The target is an anti-sigma factor antagonist from an Acidobacteriota bacterium. Its site is a mostly helical surface, bordered by loops, where hydrophobic side chains lie among charged ones.

Target sequence: MMQIEVIEDESQHVVIVGLSGRMDSSNSRAFEEKMVNLIQAGKTRMVVDCAQLQYISSAGLRVFLMAAKQLTMAKGKLILASLNDDVRQVFNLTGFSSIFQICDSREEAIRNHGD

Starting antibody Fv: VH: EVQLVESGGGLIQPGGSLRLSCAASGLAIKYIDMSWVRQAPGKGLEWVSVIDDEGNIYYADSVKGRFTISRDNSKNTLYLQMNSLRAEDTAVYYCARDDIGLSSWGQGTLVTVSS VL: DIQMTQSPSSLSASVGDRVTITCQASQDISTYLNWYQQKPGKAPKLLIYDATSLQTGVPSRFSGSGSGTDFTFTISSLQPEDIATYYCQQDYSYPYTFGQGTRLEIK

The two are predicted to dock like this:
Amino acid sequence: MMQIEVIEDESQHVVIVGLSGRMDSSNSRAFEEKMVNLIQAGKTRMVVDCAQLQYISSAGLRVFLMAAKQLTMAKGKLILASLNDDVRQVFNLTGFSSIFQICDSREEAIRNHGD
Amino acid sequence: EVQLVESGGGLIQPGGSLRLSCAASGLAIKYIDMSWVRQAPGKGLEWVSVIDDEGNIYYADSVKGRFTISRDNSKNTLYLQMNSLRAEDTAVYYCARDDIGLSSWGQGTLVTVSS
Amino acid sequence: DIQMTQSPSSLSASVGDRVTITCQASQDISTYLNWYQQKPGKAPKLLIYDATSLQTGVPSRFSGSGSGTDFTFTISSLQPEDIATYYCQQDYSYPYTFGQGTRLEIK
Repeated sequence: MMQIEVIEDESQHVVIVGLSGRMDSSNSRAFEEKMVNLIQAGKTRMVVDCAQLQYISSAGLRVFLMAAKQLTMAKGKLILASLNDDVRQVFNLTGFSSIFQICDSREEAIRNHGD
Repeated sequence: EVQLVESGGGLIQPGGSLRLSCAASGLAIKYIDMSWVRQAPGKGLEWVSVIDDEGNIYYADSVKGRFTISRDNSKNTLYLQMNSLRAEDTAVYYCARDDIGLSSWGQGTLVTVSS
Repeated sequence: DIQMTQSPSSLSASVGDRVTITCQASQDISTYLNWYQQKPGKAPKLLIYDATSLQTGVPSRFSGSGSGTDFTFTISSLQPEDIATYYCQQDYSYPYTFGQGTRLEIK
């Protein structure tokens, strides 16, 4: 079961997408649709906060990569925050950790959009 | 460096059985999708089967009920058990890392099904 | 099942030519379309994923475009080492399916 929360930080012009639970093949298309809709609405400075994300499958990793590509094309940026050790290991062992900017906290990720 | 090495191909009579192996190095197959793809001599590519990192398994209709994909995560090895082989199964069999696209391929192992 | 219709089935071109190969899906597959190169006697190699993204290490003369049902693969200036068969493939849903392939030769 995965829950997605969207928070718009108007003062920093950042959209924060909070993920809770398990991202797998049963829910990854729903996550993709939300990300595409945000990007098309012009929300191009994005943080995906993974503090409550317990698990990610290959289907979920694909969505992160596709979202990063679309944000780059829209001259925006995707920053991931607060990966736990298990999820970070998945990024490391699949080679995805070198593709993404990953911060230890939501606050750090927001600051990295500011510079 | 990702390396995939298939083995277990050979000549077999129709109705026979054969088990293919794909030994992986440079990545942990536990965290990724792995596919088998085959190519009959002089023909195009045909996807055969996948096992995803969540343990879901899918087959092409042409092999469903006869072939079984599996993996041994402790040996980092993907398998394809092929039963009730037919002449039409004659092909080079590739294993591939299945992430966004089939991003890494083995060199293939030839299976020939002939009287 | 999603059918992938690739054209042309074979193509002959000169070094330096622009080469275009098309792929049509039997239903909307968004951008879930990949392109592969296969040289004789070798395994296929991924060139383009997600319709337009160049795989690491692939020369910039290769490109892809399209979404939905109609996709195009382009080699901007054909080189001798580009002699190969090219395949499109959808990964939108199982079973994954490939186009029939386009054999590219040098005149």

Binder residues carry HC (heavy chain) or LC (light chain) and are numbered sequentially along each chain; unlabelled residues belong to the target. All structures and binding effects described here are computed, not measured. Each design is made from and compared with the template, the best design so far.

The first design, HC K30S/I100V, improves predicted binding and becomes the template. HC Val100 keeps the isoleucine's contacts with Arg62 and Leu65 and adds Met66, while LC Asp50 gains a hydrogen bond to Gln70. HC position 30 makes no lasting contact either way. The smaller valine may settle better against the helix, but neither edit is tested alone.

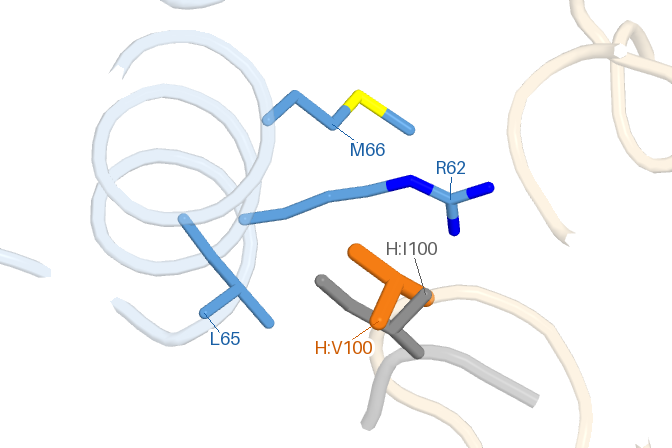
HC I100V beside Arg62, Leu65 and Met66, with the old side chain gray, the new one orange and target residues blue. These views use one predicted model apiece and draw its polar contacts as dashes; only those that persist from model to model count as bonds in the text.

With HC Y31L/D53E/D98Q, predicted binding is greatly reduced. In the template, HC Tyr31 rests on Val90 and Leu93, HC Asp53 hydrogen-bonds to Ser58, and HC Asp98 grazes Arg62. The variant cannot be placed reliably on the target, so its contacts offer no explanation.

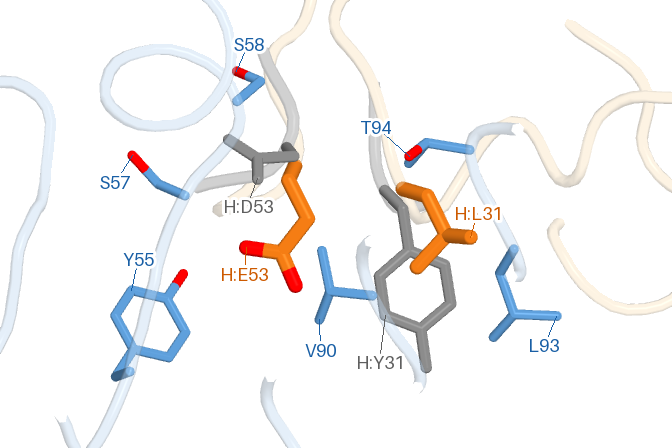
HC D53E and Y31L, overlaid on the template's pose, near Ser57, Ser58, Val90 and Leu93.

HC D99H with LC Y32F/T52S reduces predicted binding. HC His99 trades a backbone hydrogen bond to Arg62 for contact with Ser58, Thr94 and Phe96. LC Phe32, lacking a hydroxyl, loses the hydrogen bond to Glu32 and lies against Arg62 and Met66; LC Ser52 makes no stable contact. The pose shifts, and the lost hydrogen bonds may outweigh the new packing.

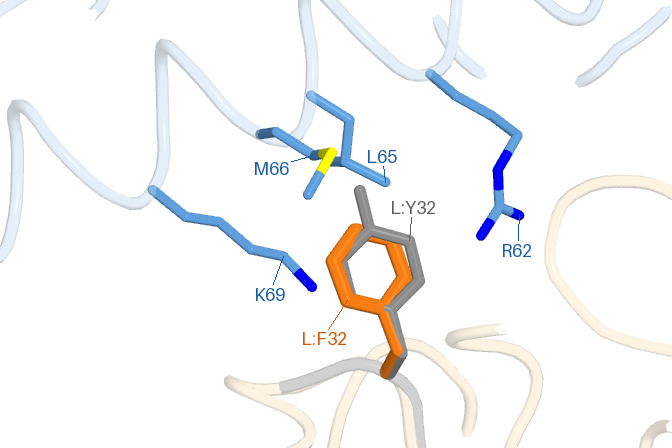
LC Y32F near Arg62 and Met66, with the old binder overlaid on the new pose.

Combining HC D99W/V100D with LC Y92W sharply reduces predicted binding. HC Trp99 reaches Phe96 but gives up the backbone bond to Arg62. HC Asp100 forms a salt bridge with Arg62 in place of valine's packing, and LC Trp92 holds Arg29 as tyrosine does. Putting a carboxylate beside hydrophobic Leu65 and Met66 is one plausible cost.

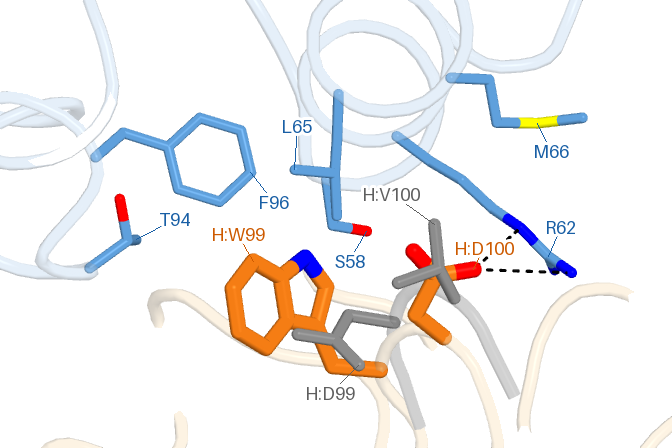
HC D99W/V100D among Arg62, Leu65, Met66 and Phe96.

HC L27I with LC Y96W leaves predicted binding essentially unchanged, and the template stays. Before and after, HC position 27 only brushes the Leu93 area and LC position 96 only brushes Arg62, which may be why these conservative swaps matter little.

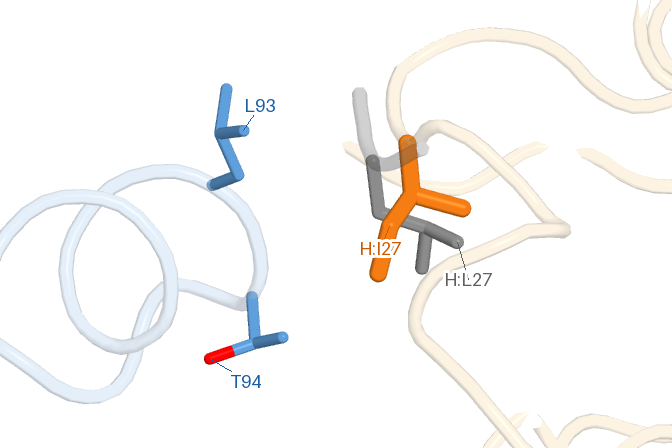
HC L27I beside Leu93 and Thr94.

For HC Y31R/D98E, predicted binding is reduced. HC Arg31 forms a salt bridge with Asp86, as HC Glu98 does with Arg62. However, the pose shifts, the tyrosine's contact with Val90 disappears, and HC Arg97 loses its hydrogen bond to the Thr94 backbone. The new charge pairs apparently do not repay these losses.

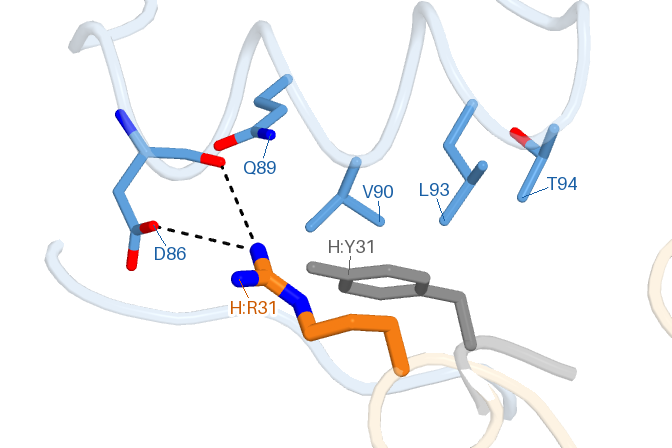
HC Y31R near Asp86, Gln89, Val90 and Leu93.

LC S53E alone reduces predicted binding. The glutamate lies against Lys69, as serine does, without forming a salt bridge. The heavy chain loses contacts with Val90, Thr94 and Arg62, but the local contacts do not explain why.

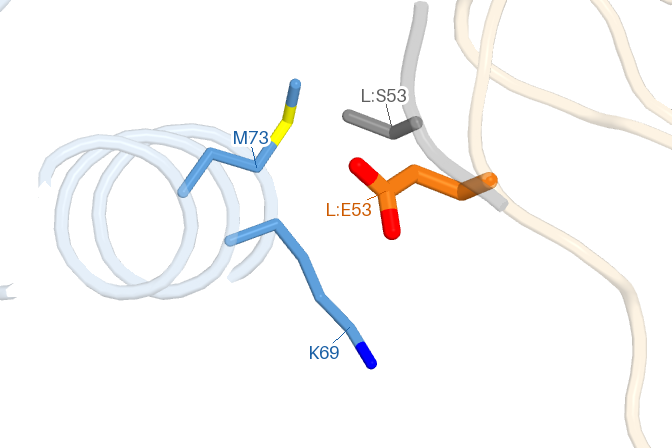
LC S53E beside Lys69 and Met73.

The next design carries LC Y92R, and its predicted binding is reduced. The backbone hydrogen bond to Arg29 survives, but the ring lying against that arginine gives way to a nearby positive charge. Repulsion and lost packing are the likely causes.

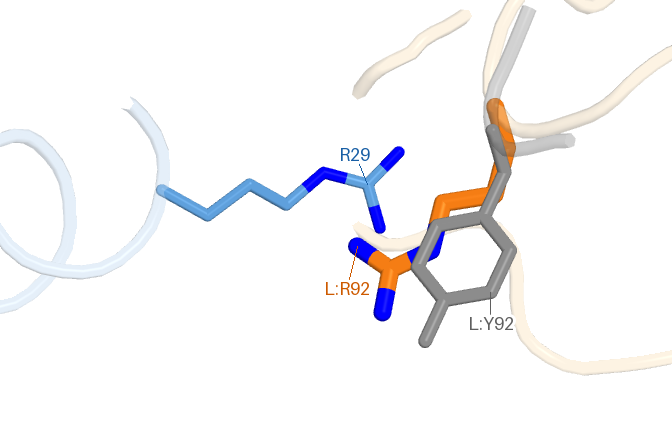
LC Y92R beside Arg29.

HC D98M with LC T52D reduces predicted binding. HC Met98 loses the aspartate's glancing contact with Arg62, while LC Asp52 stays at the fringe of Met73. Packing on Thr94, Met66 and Arg29 is lost elsewhere. Removing a negative charge near Arg62 may contribute, though the edits are not separated.

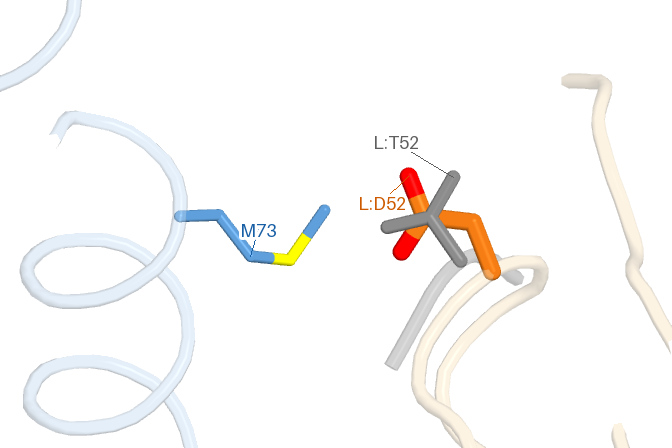
LC T52D beside Met73.

When HC D53E is joined by LC Y49T/L54F, predicted binding is reduced. The longer HC Glu53 hydrogen-bonds to Tyr55 instead of Ser58. LC Thr49 gains a hydrogen bond to Lys69, while LC Phe54 loses the leucine's backbone bond to that lysine. With both chains rearranged, no single cause stands out.

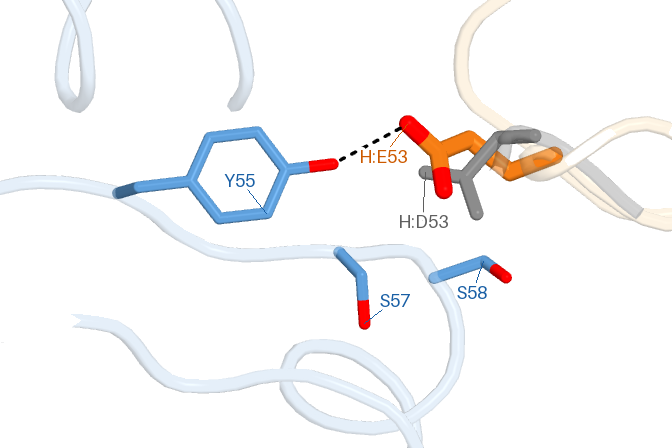
HC D53E near Tyr55, Ser57 and Ser58.

With HC A28P/D52L/V100I, predicted binding is improved, and this design becomes the template. HC Ile100 restores the starting residue, touching Arg62 and Leu65 but no longer Met66. HC Pro28 makes no lasting contact, and HC Leu52 just reaches Ser25. The contacts explain little; proline may stiffen its loop, or leucine may help by removing a negative charge near the loop bearing Asp24.

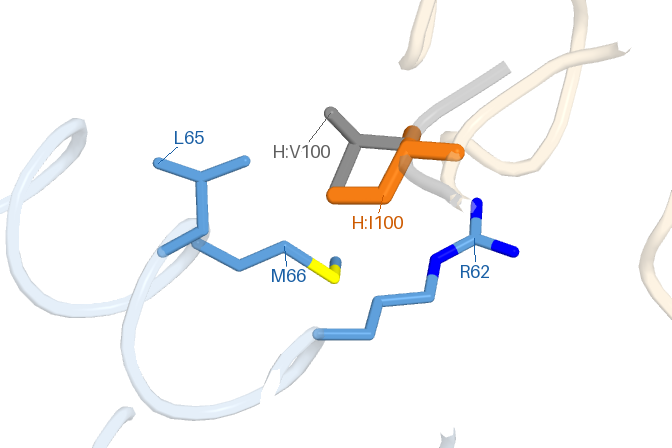
HC V100I beside Arg62, Leu65 and Met66.

HC E54P alone improves predicted binding and is carried into the template. The glutamate hydrogen-bonds to Ser25 and Ser57 but sits close to the like-charged Asp24; proline has no stable target contact. The pose shifts, HC Asp53 releases Ser58, HC Tyr31 extends onto Asp86 and Gln89, and HC Ile32 meets Leu93. Relieved repulsion and better seating probably outweigh the lost hydrogen bonds.

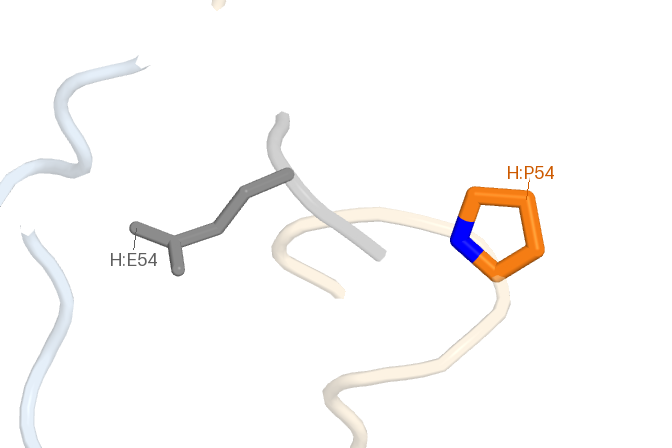
HC E54P, with the old binder overlaid on the new pose and no target residue near enough to draw.

The framework edit LC Y49R greatly reduces predicted binding. The tyrosine rests on Leu65, whereas arginine contacts Thr94 and hydrogen-bonds to its backbone. HC Tyr31 also loses Gln89 and Val90, suggesting that replacing this hydrophobic contact with a charge disturbs the wider interface.

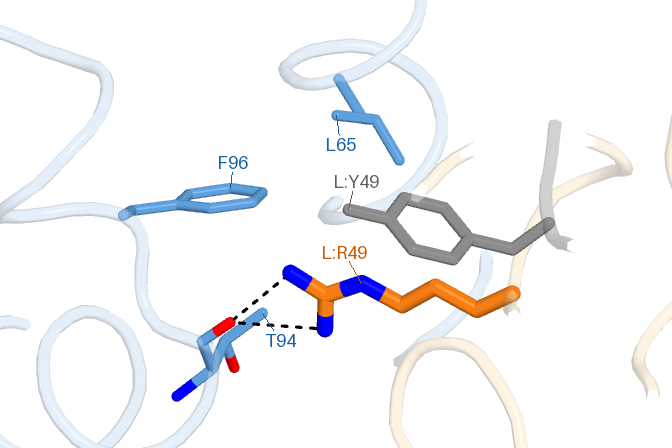
LC Y49R near Leu65, Thr94 and Phe96.

For LC Y32D, predicted binding is strongly reduced. The tyrosine hydrogen-bonds to Glu32 and spans Glu32, Arg62 and Met66, while aspartate scarcely reaches Arg62. The salt bridge from HC Asp98 to Arg62 also disappears. A short acid seems unable to fill the ring's space and would suit neighbouring Glu32 poorly.

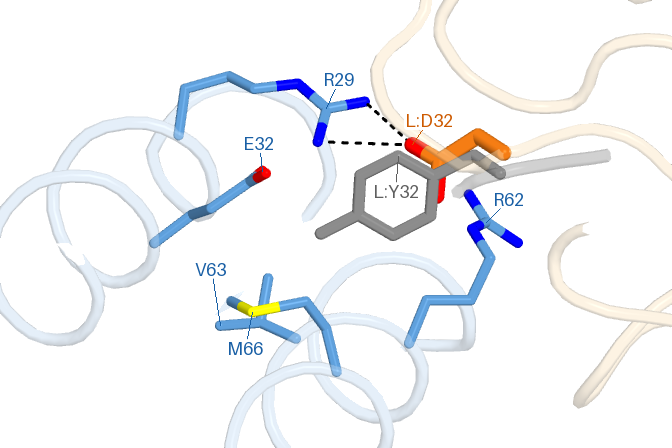
LC Y32D among Arg29, Glu32, Arg62 and Met66.

HC D99E reduces predicted binding by a wide margin. Both acids touch Thr94, so the local contact does not explain it. Elsewhere, LC Asp50 gains a salt bridge with Arg62, but the heavy chain loses packing on Leu93, Ser58 and Ser57. The extra methylene may disturb a close fit.

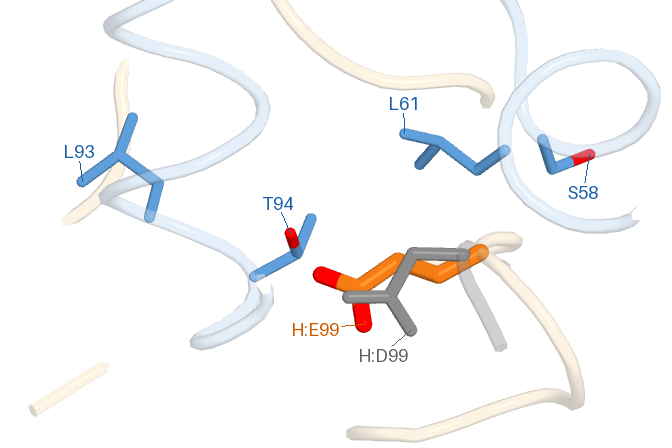
HC D99E near Ser58, Leu61, Leu93 and Thr94.

The best design overall carries HC A28P/K30S/D52L/E54P with the original light chain. Its predicted binding is greatly improved over the start, and its interface is modelled with confidence.

Final sequence: VH: EVQLVESGGGLIQPGGSLRLSCAASGLPISYIDMSWVRQAPGKGLEWVSVILDPGNIYYADSVKGRFTISRDNSKNTLYLQMNSLRAEDTAVYYCARDDIGLSSWGQGTLVTVSS VL: DIQMTQSPSSLSASVGDRVTITCQASQDISTYLNWYQQKPGKAPKLLIYDATSLQTGVPSRFSGSGSGTDFTFTISSLQPEDIATYYCQQDYSYPYTFGQGTRLEIK

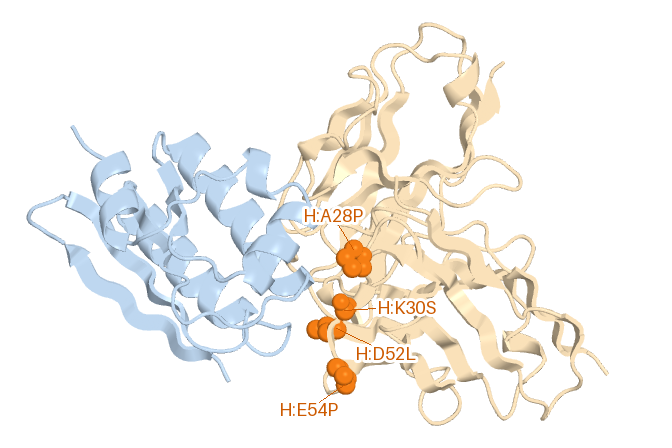
The final complex, with the target pale blue, the binder pale orange and side chains that differ from the start as orange spheres.

The predictions favor a binder that surrounds Arg62 with acids and nonpolar surface: HC Asp98 and LC Asp91 form salt bridges, and a branched hydrophobic residue, isoleucine or valine, lies alongside at HC position 100. Tyrosines carry much of the rest, with LC Tyr32 on Glu32 and Met66, LC Tyr49 on Leu65, LC Tyr92 on Arg29 and HC Tyr31 on Val90 and Leu93. Single edits support the light-chain tyrosines, whereas HC Tyr31 is changed only in combinations. In the final model, HC Asp33 hydrogen-bonds to Ser58, and LC Asp50, LC Thr52 and LC Ser53 hold Lys69.

The predictions also prefer proline to glutamate at HC position 54, where the acid approaches Asp24, and aspartate to the larger residues tried at HC position 99. They disfavor charged replacements for the interface tyrosines, glutamate at LC position 53, and new salt bridges gained at the expense of existing packing.